The surface covered by the binder ran along one face of a helix near the target's N terminus, where charged side chains flank alanines and a leucine, and continued across a second helical patch to the C-terminal tail. The target was an M48 family metallopeptidase from an uncultured Alistipes species, and the binder was a 67-residue minibinder that met it with two helices.

Target sequence: RAALPPQLDPREEREQTEALRRAAQADLPPRIERLARQKGLRYAGLTIRAARTKWGSCSGRNTISLNLYLMTLPEHLRDFVILHELCHTVHHDHSPRFHALLDRLTGGREKELARELKRFAIRG

Starting binder: QISEEEIREILERGYRLAQRIYRRFRARGDEAKADGVFVAYFVFRREVKVNNNLRAYDEFIEFVRSL

Predicted complex (target, then binder):
């Protein structure tokens, strides 16, 4: 059996999550605004939340949701996730066109970065 | 060979340190440094849980000392 991680009472868990949320609220909005401007992309809105299985998502109306746990990633992977969601404002699937755009925006490094990102667990 | 007990102990030790330092920076009004402590704690936790890298505790300690 795998070892269980230390269990926190609900109050301690909320304290940790709120610290990450504040860090994310300080970093992620200016970061996505900068990346969108640099790449000539637009998005309709941003939400920041905790999620168990996804680093981010993009709605059909181009509202981007970013996981507050992005703050635990190296900066270049944080940028990669954001670029991934920004590409969904143009291509709402994972078609060849989506991958071509993301690869262009990452200077040809899409597959490398995606592979690197898979090494990270969202909540650890 | 790293035991489940060793992993549990080092994670608990890291958490309690993070909590103490977080409280200290909060009391000083330095919210950014306080929140940064828990960001660093989650990085350390991932290294231990995913990669069995107990040396990540030393890196976490060095980070906290640099604040």

All structures and binding outcomes here were predicted by computer, not measured. Each candidate was made from the template, meaning the best design up to that point. Changes and positions always refer to the binder, while labels such as E15 denote target residues.

The first candidate changed Y to R at position 22 and Y to W at position 41. The former tyrosine had rested on E15 and hydrogen-bonded to R22, while the latter only grazed Q16. With these changes, the binder was predicted to bind about equally well, and the template stood. The arginine formed a salt bridge with E15, but the binder shifted and lost another with E12, perhaps an even trade.

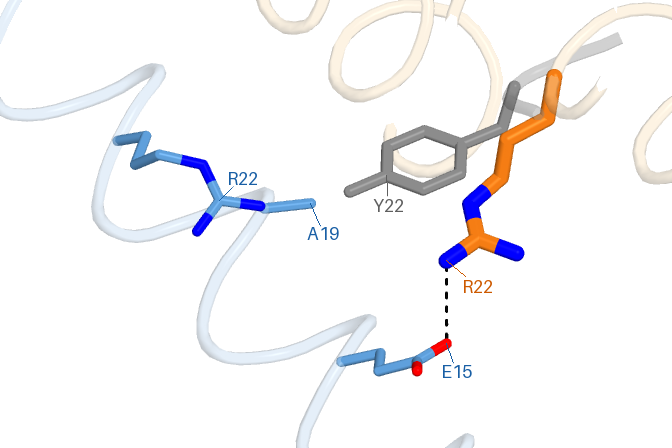
Y to R at position 22 near the target's E15, A19 and R22, with the old side chain gray, the new one orange and target residues blue. Here and below, any dashes link polar atoms that lie close in one sampled model; the text follows the consensus of the predictions, so the two can differ.

Next came D to A at position 35 and R to L at position 46. The aspartate had touched A19 and paired with R22; the arginine had hydrogen-bonded to T72 and the A121 backbone. Versus the template, this was probably a far weaker binder. It could not be placed reliably, but neither new side chain can make those polar bonds.

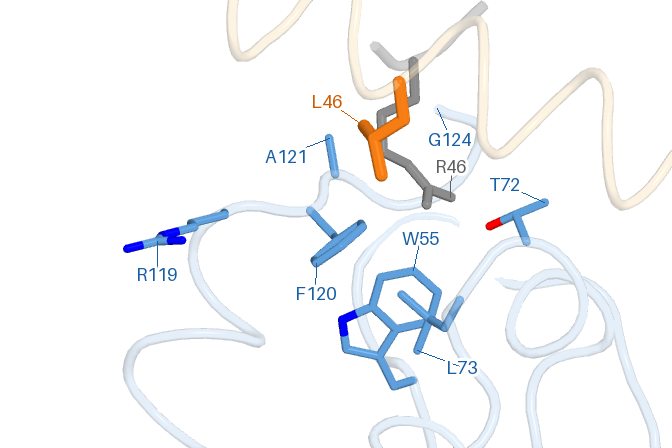
R to L at position 46 among the target's T72, F120, A121 and G124.

The same aspartate, partner of R22, was then changed alone, D to K at position 35. The target was expected to find this a far looser partner. No dependable structure emerged, though repulsion between lysine and the target's arginine was a plausible cause.

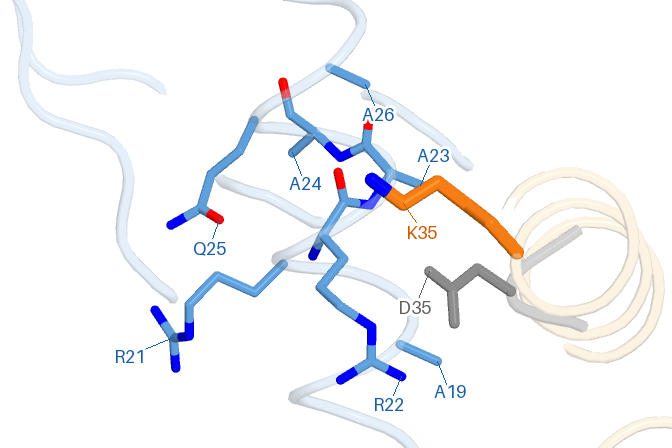
D to K at position 35, laid onto the template's pose beside the target's A19, R22 and A23.

Another candidate combined E to A at position 4, F to A at 38, F to M at 42 and K to R at 49. The phenylalanines had together covered Q16, A19, L20, Y69 and T72; the lysine only brushed G124, and the glutamate had no lasting contact. Predicted affinity decreased. The binding geometry was uncertain, so lost aromatic packing was only a possible explanation.

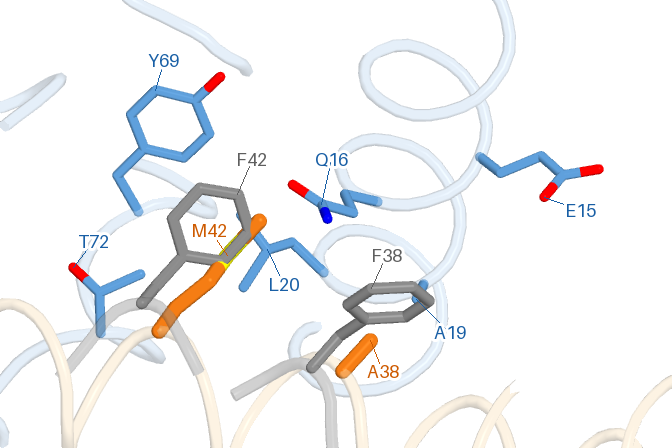
F to M at position 42 and F to A at position 38, facing the target's Q16, A19, L20 and T72.

E to I at position 31 replaced a glutamate that also formed a salt bridge with R22. Modelled binding was roughly preserved, and the change was not kept. Isoleucine still leaned on R22, suggesting that this charge pair was dispensable.

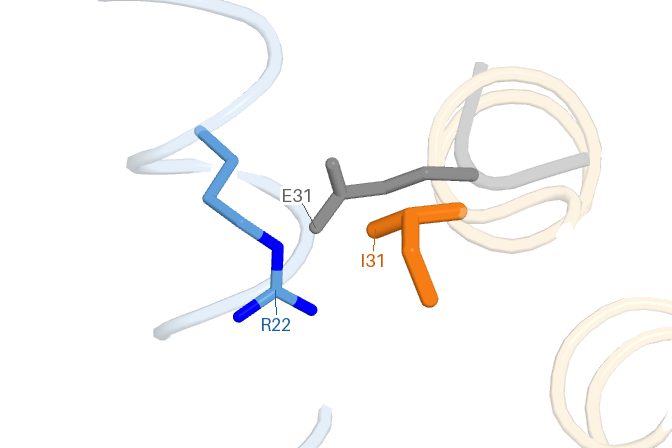
E to I at position 31 beside the target's R22.

V to Q at position 43 replaced a valine lying against T72. With this change, the binder was predicted to bind far better, and the candidate became the template. Glutamine kept the T72 contact and hydrogen-bonded to the M71 backbone, while position 50 gained a backbone hydrogen bond to R119 and position 15 bonded to Q16. The longer, polar side chain probably satisfied a backbone group that valine could not.

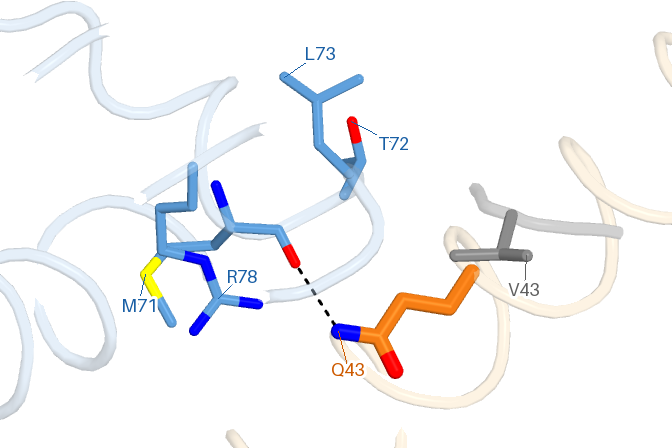
V to Q at position 43 near the target's M71, T72, L73 and R78.

Y to R at position 15 was then paired with F to L at position 42. The tyrosine had touched L8 and bonded to Q16, and the phenylalanine had covered Q16, L20 and T72. Against the new template, this was probably the weaker binder. The binder shifted, arginine found no steady partner, and leucine missed Q16, so poorer coverage of the target helix may have been responsible.

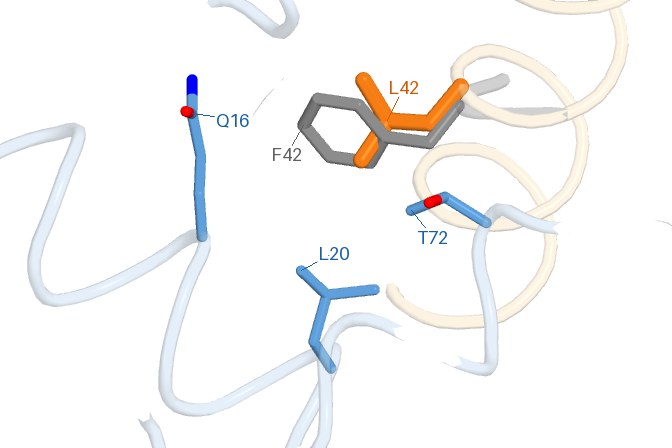
F to L at position 42, one of the paired changes, with the target's Q16, L20 and T72.

F to L at position 42 was also tried alone, removing the same ring from Q16, L20 and T72. The target was expected to find this a much looser partner. Leucine again reached only L20 and T72, and the tyrosines at positions 15 and 22 lost their hydrogen bonds. In this setting, the ring apparently helped seat the binder's first helix too.

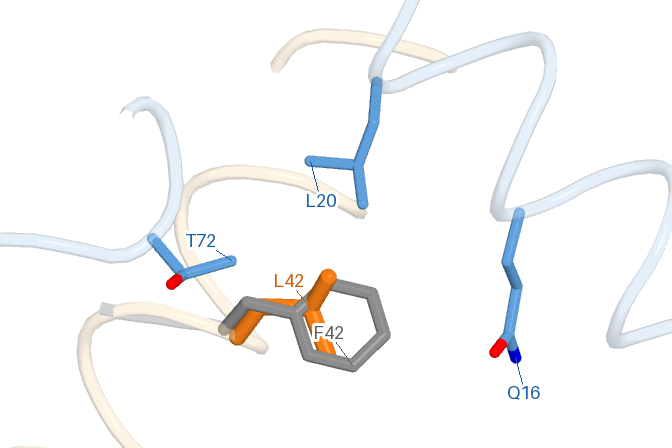
F to L at position 42 against the target's Q16, L20 and T72.

Y to R at position 15 returned alongside R to Q at position 46. The tyrosine had contacted L8 and Q16; the arginine had bonded to T72 and the backbones of A121 and I122. Computed affinity increased, and both changes entered the template. This time the new arginine formed a salt bridge with E12. Glutamine retained bonds to T72 and A121, and the lysine at 49 gained one to the G124 backbone. Position 46 thus seemed to need hydrogen bonding more than charge, although neither change could be credited alone.

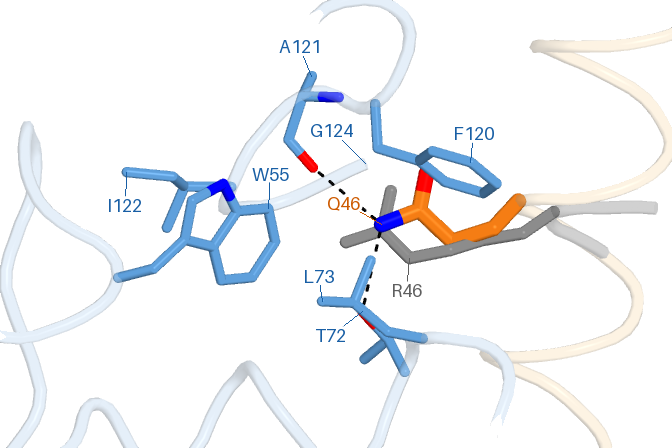
R to Q at position 46 among the target's T72, F120, A121 and I122.

The following candidate carried I to L at position 10, Q to T at 19, D to T at 35 and K to R at 49. The isoleucine had no steady contact, and the others had engaged E12, R22 and G124, respectively. Predicted binding was about the same, leaving the template in place. Positions 19 and 49 kept their partners, while position 35 traded R22 for A23. New contacts from the binder's arginine at 23 to R11 and E15 may have offset the lost salt bridge.

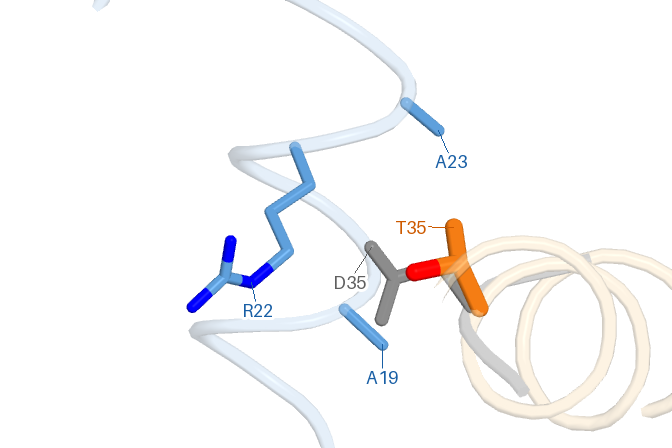
D to T at position 35 near the target's A19, R22 and A23.

Then came F to H at position 38, Y to R at 41, Q to M at 43 and V to P at 50. The phenylalanine had covered E15, Q16 and A19, the tyrosine had skimmed Q16, and the other two had bonded to M71 and R119. So altered, the binder was predicted to bind far worse, and no reliable arrangement was found. Methionine lacks glutamine's amide, proline disrupts helices and histidine is more polar than phenylalanine; any of these could have contributed.

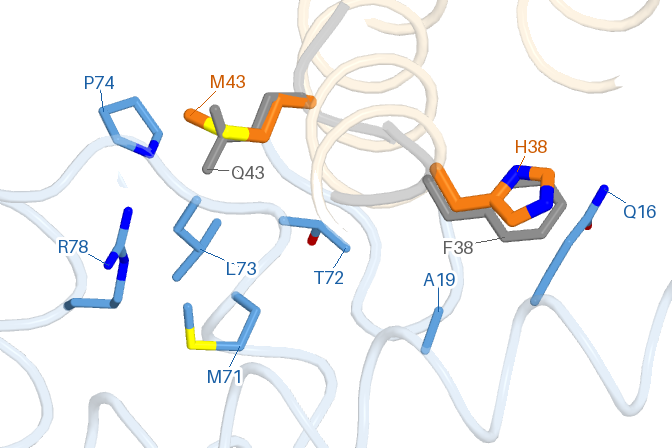
F to H at position 38 and Q to M at position 43, with the target's Q16, A19, M71 and T72.

D to T at position 35 was next made by itself, taking the aspartate away from A19 and R22. Versus the template, it was probably the weaker binder. Threonine sat against A19 and A23, and position 23 again reached R11 and E15, but here these contacts apparently did not repay the lost bonds to R22.

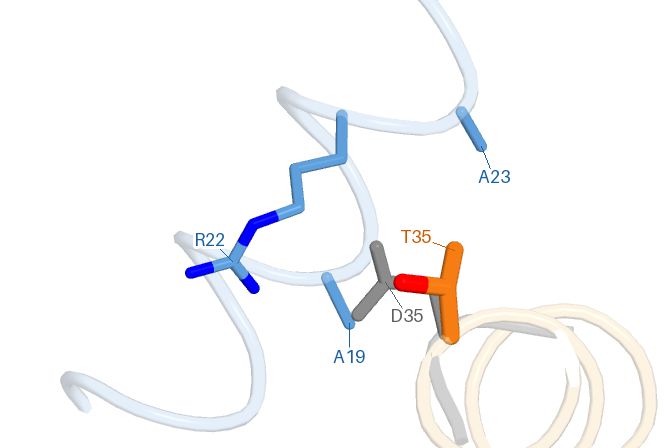
The single change D to T at position 35, beside the target's A19, R22 and A23.

A further candidate joined Q to T at position 19, D to T at 35, F to M at 38 and F to L at 42. The old residues had lined the target helix from E12 to R22, with position 42 also touching T72. The target was expected to find this a tighter partner, and all four changes were carried forward. Threonine at 19 touched E12, threonine at 35 met A19 and A23, methionine covered Q16 and A19, and leucine now reached Q16 as well as L20. Two of these changes had been unfavorable alone. Flexible methionine may have let its neighbors settle differently, but the contacts did not establish why the combination gained.

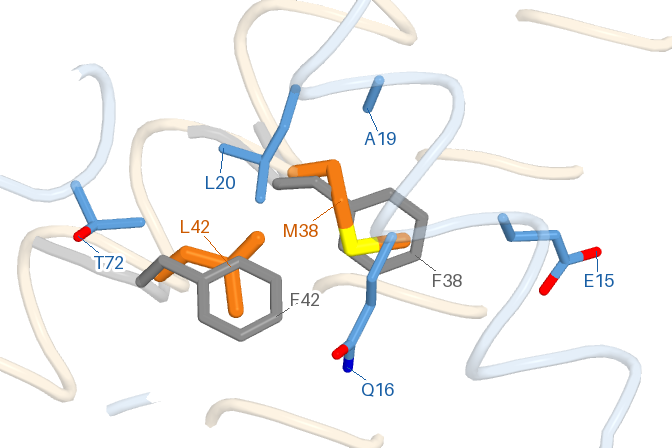
F to L at position 42 and F to M at position 38, along the target's E15, Q16, A19 and L20.

R to S at position 15 and Q to E at position 43 replaced the partners of E12 and the M71 backbone. Predicted affinity decreased. Serine made no lasting contact, and glutamate touched T72 without bonding to M71, probably because a carboxylate cannot donate a hydrogen bond as an amide does. Either loss could have mattered.

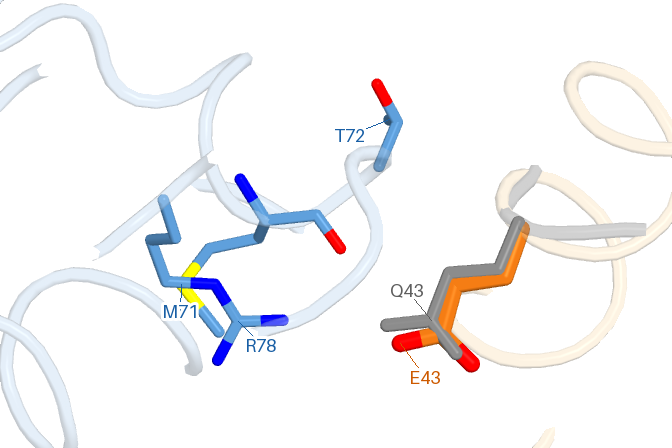
Q to E at position 43 near the target's M71, T72 and R78.

Q to W at position 43 came with V to E at position 50. The glutamine had bonded to M71, and the valine had lain against R119 and F120. Modelled binding was greatly diminished. Tryptophan scarcely reached T72, glutamate touched F120 and A121 without the backbone bond to R119, and position 49 let go of G124. The hold on both the M71 patch and the tail seemed to suffer.

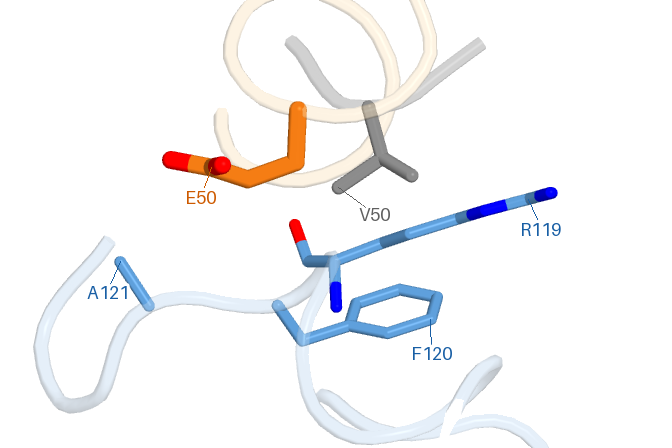
V to E at position 50 beside the target's R119, F120 and A121.

K to R at position 49 exchanged a lysine bonded to the G124 backbone. With arginine there, the binder was predicted to bind about equally well, so lysine stayed. Arginine made the same contacts, suggesting that either long, basic side chain served.

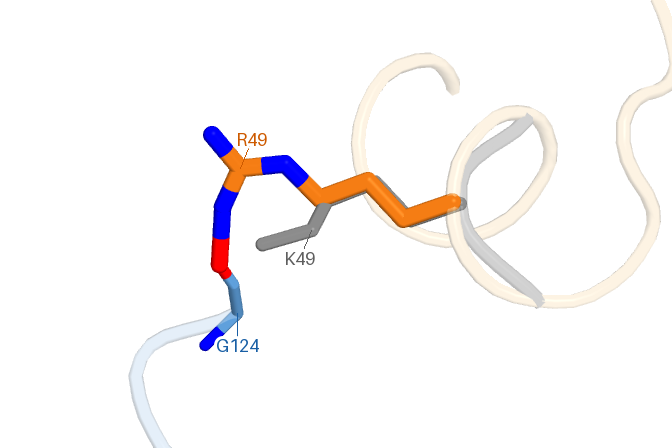
K to R at position 49 beside the target's G124.

R to F at position 26 was combined with L to V at position 42. The arginine had paired with E18 while lying near the like-charged R22, and the leucine had touched Q16 and L20. Versus the template, this was probably the weaker binder. Phenylalanine found no steady partner, whereas valine kept both contacts and added T72. The lost salt bridge or valine's poorer fit to a helix might have explained the decline.

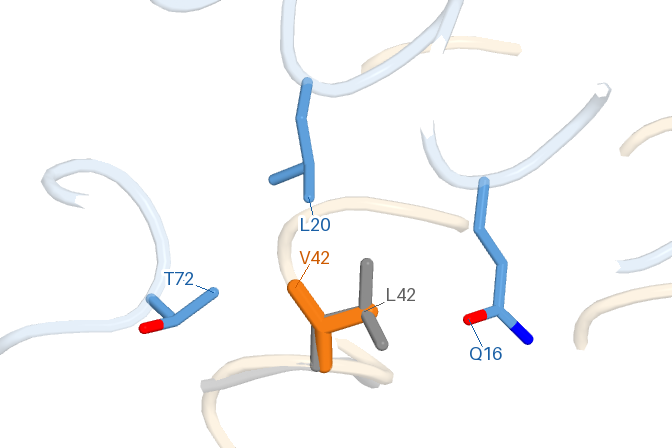
L to V at position 42 facing the target's Q16, L20 and T72.

The best design overall therefore carried Y to R at position 15, Q to T at 19, D to T at 35, F to M at 38, F to L at 42, V to Q at 43 and R to Q at 46. Its interface was modelled with confidence, and it was predicted to bind far better than the starting binder.

Final binder: QISEEEIREILERGRRLATRIYRRFRARGDEAKATGVMVAYLQFRQEVKVNNNLRAYDEFIEFVRSL

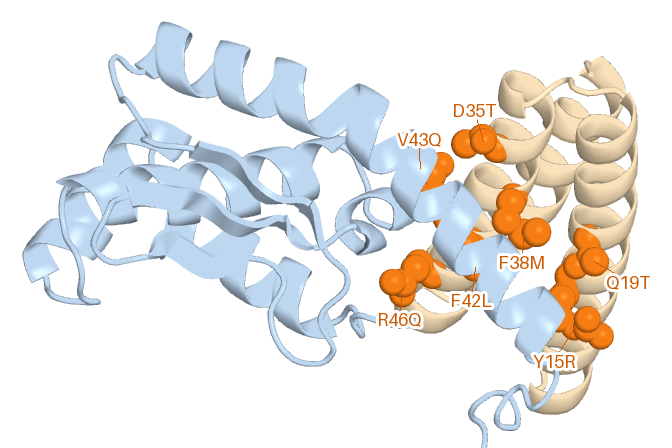
The whole final complex, with the target pale blue, the binder pale orange and side chains that differ from the start shown as orange spheres.

For this target, the predictions most clearly favored glutamine at position 43, bonding to the M71 backbone. Along the tail, they favored a hydrogen-bonding side chain such as glutamine at 46 for T72 and A121, lysine or arginine at 49 for G124, and valine at 50 against R119 and F120. On the target helix, the preferred design set arginines at 15, 23 and 26 opposite E12, E15 and E18, and covered Q16, A19, L20 and A23 with threonine, methionine and leucine at 35, 38 and 42. Those three were favored as a set, together with threonine at 19.

The predictions argued against lysine at 35, and against introducing threonine at 35 or leucine at 42 in isolation. Combinations that removed the amide at 43, put leucine at 46, placed proline or glutamate at 50, or gave up the arginine at 15 or 26 were also disfavored, though the share of each change remained unresolved.